# An antibody Fv against a DUF1902 protein from Thermodesulfatator

The target is a DUF1902 domain-containing protein from Thermodesulfatator, and the binder is an antibody Fv with heavy (HC) and light (LC) variable domains.

Target sequence: MELQATIWHDGKNWVVEAEGFKVEAPELDELDRKVARTIKNNPDLASKNIKRVNMYFDMMTIPQWMRQYMQHYFSRIIEIEEVK

Starting design: VH: DVQLQESGPSLVKPSQTLSLTCSVTGDSIDNDIWSWIRKFPGNRLEYMGYVFNEDFKNYNPSLKSRISITRDTSKNQYYLDLNSVTTEDTATYYCANMFNDYWGQGTLVTVSA VL: DIVLTQSPATLSVTPGNSVSLSCRASQSVLSRVHWYQQKSHESPRLLIKYTEILESGIPSRFRGRGRGTRFRLSINSVETEDFGMYFCQQNRLHQITFGGGTKLEIK

Modelled complex:
Amino acid sequence: MELQATIWHDGKNWVVEAEGFKVEAPELDELDRKVARTIKNNPDLASKNIKRVNMYFDMMTIPQWMRQYMQHYFSRIIEIEEVK
Amino acid sequence: DVQLQESGPSLVKPSQTLSLTCSVTGDSIDNDIWSWIRKFPGNRLEYMGYVFNEDFKNYNPSLKSRISITRDTSKNQYYLDLNSVTTEDTATYYCANMFNDYWGQGTLVTVSA
Amino acid sequence: DIVLTQSPATLSVTPGNSVSLSCRASQSVLSRVHWYQQKSHESPRLLIKYTEILESGIPSRFRGRGRGTRFRLSINSVETEDFGMYFCQQNRLHQITFGGGTKLEIK
Repeated sequence: MELQATIWHDGKNWVVEAEGFKVEAPELDELDRKVARTIKNNPDLASKNIKRVNMYFDMMTIPQWMRQYMQHYFSRIIEIEEVK
Repeated sequence: DVQLQESGPSLVKPSQTLSLTCSVTGDSIDNDIWSWIRKFPGNRLEYMGYVFNEDFKNYNPSLKSRISITRDTSKNQYYLDLNSVTTEDTATYYCANMFNDYWGQGTLVTVSA
Repeated sequence: DIVLTQSPATLSVTPGNSVSLSCRASQSVLSRVHWYQQKSHESPRLLIKYTEILESGIPSRFRGRGRGTRFRLSINSVETEDFGMYFCQQNRLHQITFGGGTKLEIK
């Protein structure tokens, strides 16, 4: 099952939100680990056999200094079993 | 100061293409999202779409068959083309950078025979 | 498509009284609702982003709340400068839509 989520930056942290969870971290790799941990440890989410999370960037929140790195990518996909 | 200014015809005949230009001063349009929004008589707003670059655009599904949003970074302008207009396309058209809350003043386009 | 339904369509109020404007989404938009004001002959102006975050320069009498499918904009002690149109807008999953608007007018 693939979970659809929204990812944005609040000025300090990256934030990911979907139905049933919201997590944040200052760096994307830490965020990925928190997302995977939350999905594995939350009973309601774990029962859904979620294998992938597709994170759609809210481009309206991306700070100007980041946008040059975002010009070709509007989503981020993680495979839960591959997050370390 | 960033400023946006819409320009184009104020009157367009049915079945023709409505073409508008947004001129941006005070910042480059490269690497940012630039939108078109319209307000109908009766004060309803409709988000029409945005352009980021040639490969990344997003259009309102109700308009997808007739809308094109393009840009020219050398002129620091972006454009709206809306094909096959009817009187229901009569509206005030705004260009905007919604991330920074920058809006043009709006331009009224009337579609009439 | 995610449809935003605003109610009431028109709200008449005496200055000094407080109001609450409603925005309902056809499916969950999480917290991704923003509120705009548009006065006669002006461009829209962002008031509140992400349900409850007040934009810089917006008076504290404006407050947003909500979650999921139900959102509200409150204006404590309405002032004469507050009359005009109010729109909610959402941007979940690349889709951007506006509500139909609420006209706030003097009673």

Everything said here about structure and binding comes from computational prediction rather than measurement. Numbering runs sequentially along each chain and follows no antibody scheme.

In the starting design, the LC covers the target's strands. LC L30 lies against target E17, A18 and E19, LC L93 against target Q4 and Y56, and LC H94 against target Y56 and F74. Target D58 forms a salt bridge with LC R32 and hydrogen bonds with LC Y50 and N91.

The HC covers the loop beyond D58 and the helix that follows. HC I33, M98 and F99 gather around the stretch from target M59 to T61, while HC D32 pairs with target R67 on the helix. Each mutant is compared with its parent, the best design up to that point.

## The charged contacts at target R67 and D58

When it comes to HC D32→Q, predicted binding gets worse. In the parent, this CDR-H1 aspartate forms a salt bridge with target R67, whereas the mutant cannot be placed on the target with confidence. Glutamine can hydrogen bond but is longer and uncharged, so the lost charge pairing is the likely cause. HC D32 stays.

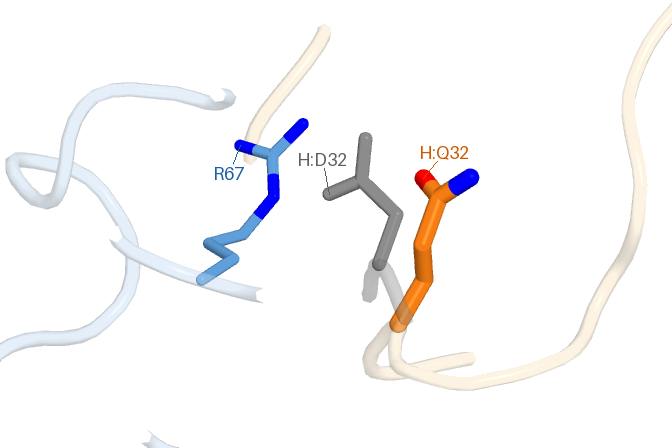
HC D32→Q beside target R67, with the old side chain in gray, the new one in orange and target residues in blue. The close-ups each come from a single predicted structure, whose polar contacts are dashed; the text follows the consensus of the predictions, so the two can differ.

Should LC R32→D be adopted, the target is expected to be held more weakly. The CDR-L1 arginine rests against target T6, W8 and D58 and forms a salt bridge with D58. With aspartate, no reliable binding arrangement emerges. A plausible reason is repulsion, since the mutation sets a negative charge next to the acidic target D58. The mutation is dropped.

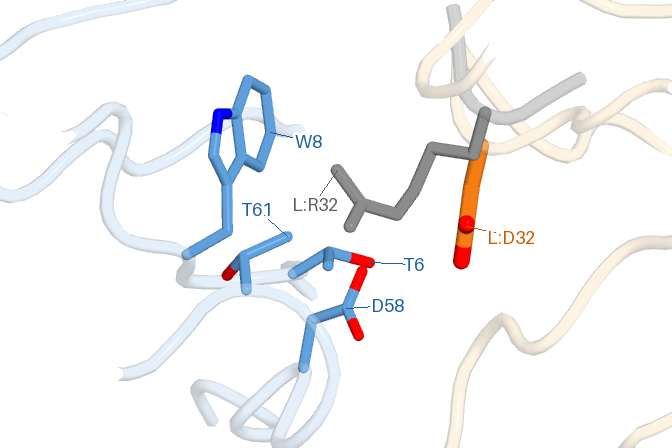
LC R32→D with target T6, W8, D58 and T61.

## The target helix and the loop before it

With HC D27→Y present, the binder's modelled hold stays about the same. This CDR-H1 aspartate has no consistent contact with the target, and tyrosine only grazes target Q64. HC N31 gains packing on target Q68, but the HC M98 contact with target M60, the HC F99 contact with target T61 and the salt bridge from LC R67 to target E17 all lapse. The position seems too peripheral for a ring to help, and the parent is kept.

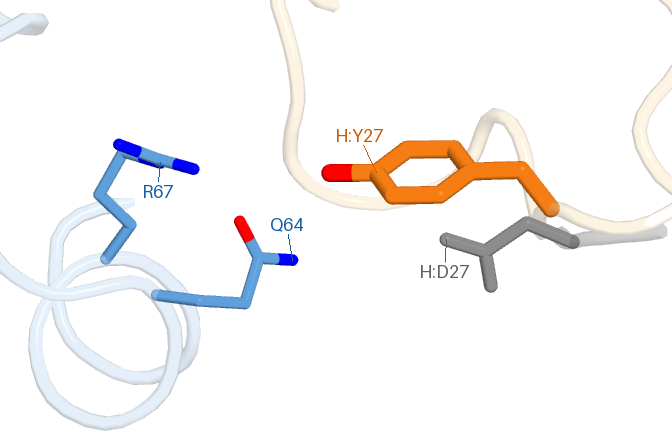
HC D27→Y near target Q64 and R67, with the old binder overlaid on the new pose.

What happens with HC N31→R is that predicted binding goes down. The asparagine, also in CDR-H1, lightly brushes target R67, Q68 and Q71, and the arginine mutant finds no dependable position on the target. A long, positive side chain may crowd the helix or repel target R67. HC N31 is retained.

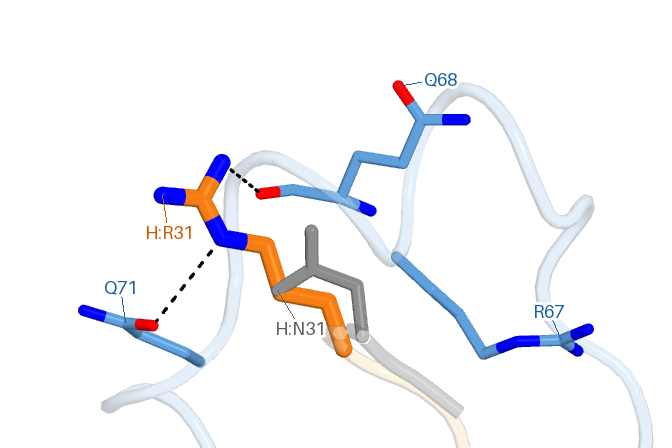
HC N31→R facing target R67, Q68 and Q71.

As for HC F99→Y, computed binding stays about where it was. Both rings pack against target M60 and T61 from CDR-H3, so the hydroxyl appears to be tolerated without adding anything. Elsewhere, HC F52 leaves target Q71, and LC R67 loses its salt bridge with target E17. The parent keeps phenylalanine.

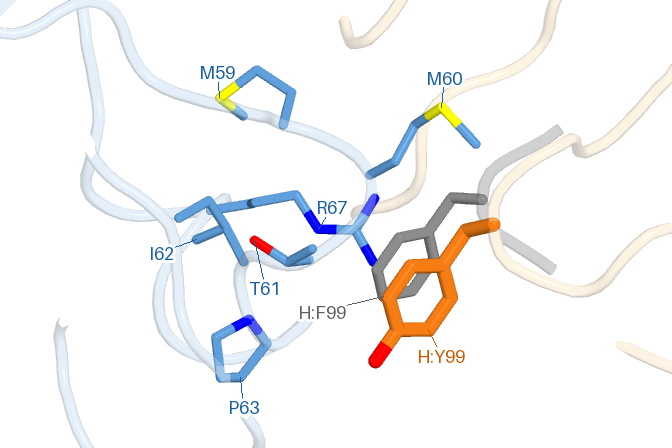
HC F99→Y with target M59 through P63 and R67.

## The target strands and D58

Should LC Y50→F be adopted, the predicted grip on the target weakens. The CDR-L2 tyrosine hydrogen bonds to target D58 and packs against target T61, while the mutant's placement is uncertain. Phenylalanine keeps the ring and removes only the hydroxyl, which suggests that the bond to D58 matters. LC Y50 stays.

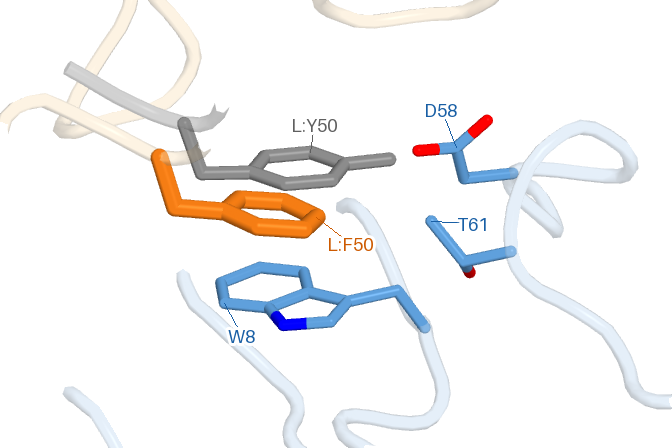
LC Y50→F with target W8, D58 and T61.

Provided LC R92→W is present, the binder's hold is predicted to tighten. Arginine at this CDR-L3 position only skims target Q4 and T6, whereas tryptophan packs against target A5 and T6. A broad, rigid ring probably covers this strand better than a flexible, charged chain does. The gain comes even though HC F52 loses its packing on target Q71 and LC R32 its packing on target D58. This mutant becomes the parent.

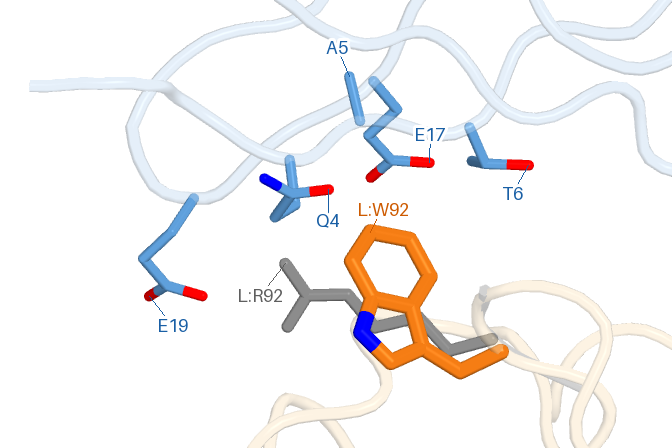
LC R92→W with target Q4, A5, T6, E17 and E19.

With LC L93→T, predicted binding goes down. Leucine at this neighboring CDR-L3 position lies against target Q4 and Y56, and the threonine mutant yields no trustworthy model of the complex. Being shorter and more polar, threonine is probably a poor substitute for a hydrocarbon surface against the Y56 ring. Leucine is kept.

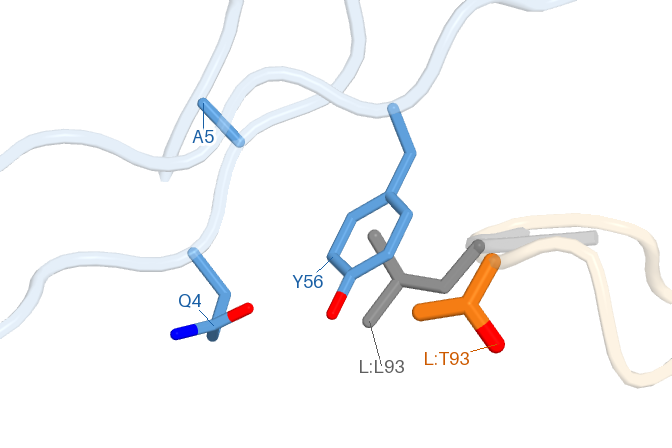
LC L93→T with target Q4, A5 and Y56.

When it comes to LC R32→S, predicted binding gets much better. In the current parent, the arginine packs against target W8 and still forms its salt bridge with target D58. Serine gives up both and only brushes target T6. In exchange, the adjacent LC S31 hydrogen bonds to target E17 through its backbone as well as its side chain, and HC Y47 gains packing on target M60.

The salt bridge is therefore dispensable in this parent. A small residue may let CDR-L1 settle more comfortably against the strands, and serine lacks the negative charge that probably counts against aspartate here. LC S32 is carried forward alongside LC W92.

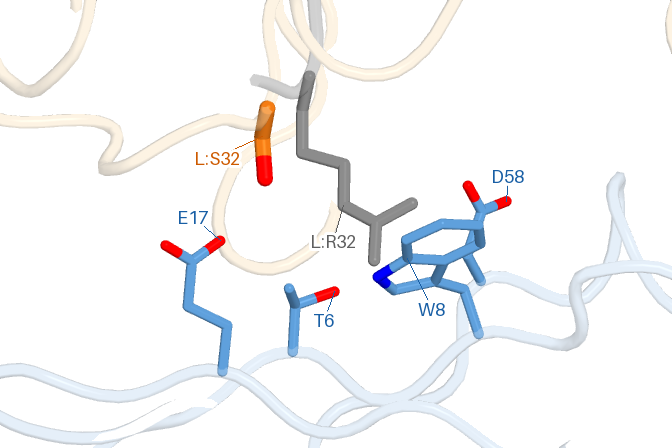
LC R32→S with target T6, W8, E17 and D58.

Should LC H94→P be adopted, the target is expected to be held far more weakly. The CDR-L3 histidine packs against target Y56 and F74 and hydrogen bonds to the backbone of target F57. Proline keeps only a faint contact with Y56. It cannot donate a hydrogen bond, and it may also distort the loop.

The HC contacts rearrange too. HC I33, F52 and F99 lose target M60, R67 and T61, respectively, and pick up target F74, Q71 and M59. The new contacts evidently do not compensate, and histidine stays.

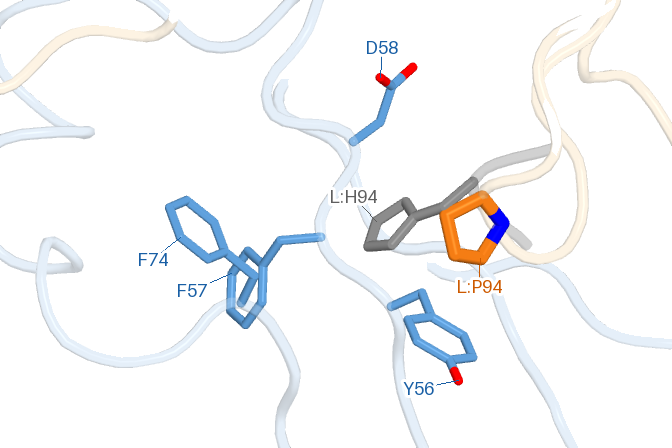
LC H94→P with target Y56, F57, D58 and F74.

With LC W92→Y in place, the modelled hold loosens sharply. Tryptophan in this parent covers target Q4, A5 and T6, while tyrosine only glances off Q4 and T6. Target M60 also loses its packing with HC I33, Y47 and Y50. New hydrogen bonds from HC N100 to target R67 and from LC S28 to target E19 do not make up the difference, nor does HC F99 packing on target M59.

Since arginine and tyrosine both make little contact here, the site seems to need the breadth of tryptophan's fused rings. LC W92 remains.

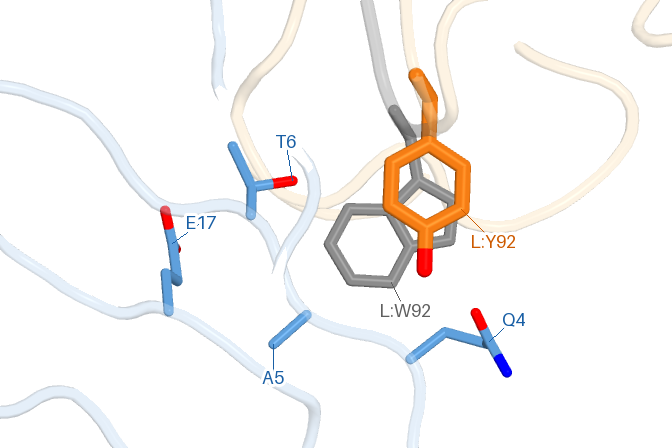
LC W92→Y with target Q4, A5, T6 and E17.

## Around target M59 and M60

What happens with HC M98→S is that predicted binding more or less stays put. Serine contacts target M60 from CDR-H3, as methionine does. HC F52 gains packing on target M59 and Q71 and HC F56 on target H72, while LC W92 loses target Q4. The long side chain appears unnecessary, but shortening it brings no clear benefit, so the parent is unchanged.

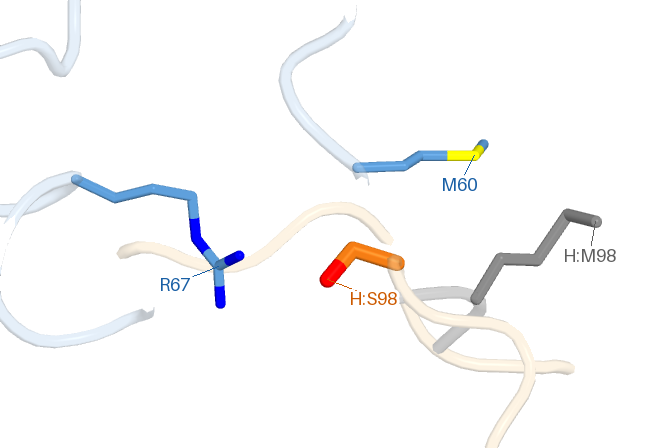
HC M98→S near target M60 and R67, with the old binder overlaid on the new pose.

## The patch at target Y56

Turning to LC L93→D, predicted binding gets much worse. Leucine's packing on target Q4 and Y56 disappears, and aspartate makes no lasting contact. Next door, LC H94 loses its hydrogen bond to the target F57 backbone and its packing on target F74, though HC F52 gains target Q71. Together with the threonine result, this suggests that a nonpolar side chain here both covers Y56 and helps to position LC H94. Leucine is again retained.

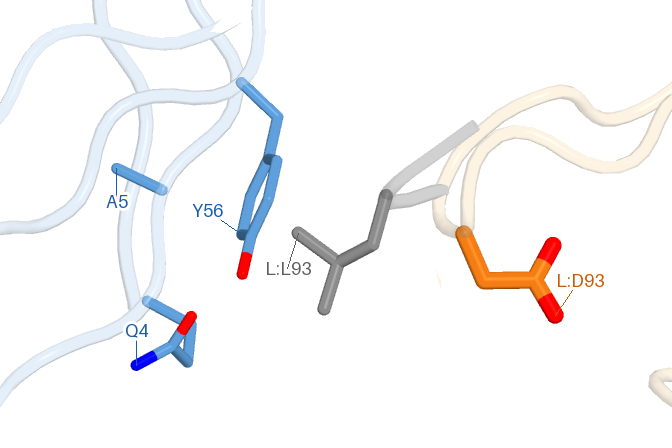
LC L93→D with target Q4, A5 and Y56.

## Between target M60 and R67

Should HC I33→F be adopted, the target is expected to be held more tightly. The CDR-H1 isoleucine packs against target M59 and M60, and phenylalanine keeps both while also reaching target R67. Aromatic rings pair well with methionine and can lie along an arginine side chain, which may explain the gain. HC N31 loses its packing on target Q68 and HC Y47 its packing on target M60, but the mutant comes out ahead and becomes the parent.

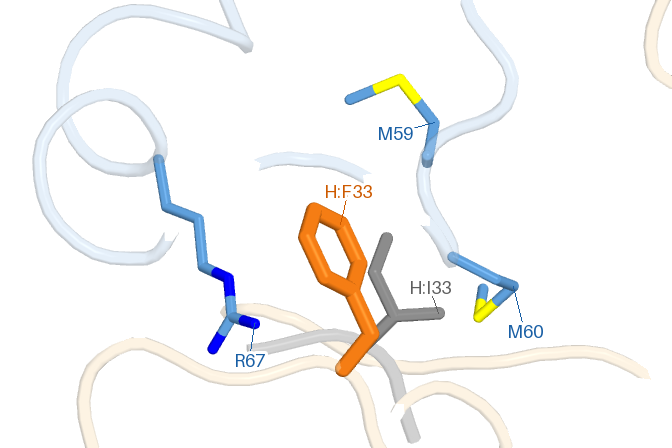
HC I33→F with target M59, M60 and R67.

With HC F33→Y present, the predicted hold loosens greatly. Tyrosine keeps phenylalanine's contacts with target M59 and R67 but loses target M60. HC F56 also leaves target M70, and the salt bridge from LC R67 to target E17 breaks, while the HC D30 backbone gains a hydrogen bond to target Q64. Isoleucine and phenylalanine are both nonpolar and both reach M60, so the hydroxyl probably fits poorly here and displaces the ring. HC F33 stays.

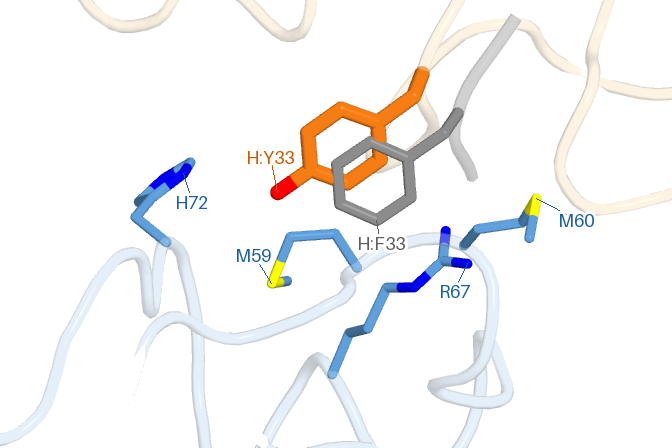
HC F33→Y with target M59, M60, R67 and H72.

## The resulting design

The best design overall carries HC I33→F + LC R32→S + LC R92→W. It is predicted to bind far better than the starting design, and its interface is modelled with confidence.

Final design: VH: DVQLQESGPSLVKPSQTLSLTCSVTGDSIDNDFWSWIRKFPGNRLEYMGYVFNEDFKNYNPSLKSRISITRDTSKNQYYLDLNSVTTEDTATYYCANMFNDYWGQGTLVTVSA VL: DIVLTQSPATLSVTPGNSVSLSCRASQSVLSSVHWYQQKSHESPRLLIKYTEILESGIPSRFRGRGRGTRFRLSINSVETEDFGMYFCQQNWLHQITFGGGTKLEIK

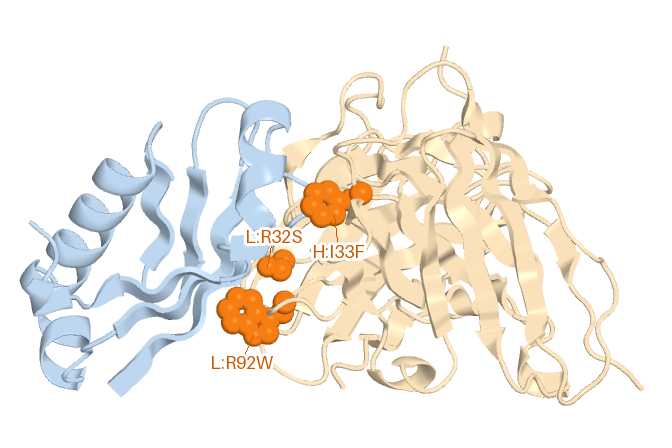
The whole final complex, with the target in pale blue, the binder in pale orange and the side chains that differ from the start as orange spheres.

## What this target wants from a binder

On the strands, the predictions favor tryptophan at LC 92 over target Q4, A5 and T6, nonpolar leucine at LC 93 against target Y56, and histidine at LC 94 to reach target F74 and the F57 backbone. Tyrosine at LC 92, threonine or aspartate at LC 93, and proline at LC 94 are all predicted to weaken binding.

Near target D58, they favor neutral hydrogen-bond donors, supplied by LC Y50 and N91, and a small, uncharged residue at LC 32. Avoid removing the LC Y50 hydroxyl or placing an acid at LC 32. LC L30, S31 and R67 also engage target E17 in the final model, though their importance is untested.

Around target M59, M60 and R67, the predictions favor phenylalanine at HC 33 and a negative charge at HC 32. Avoid tyrosine at HC 33 and arginine at HC 31. HC 27, 98 and 99 each tolerate the substitution tried, with no predicted gain.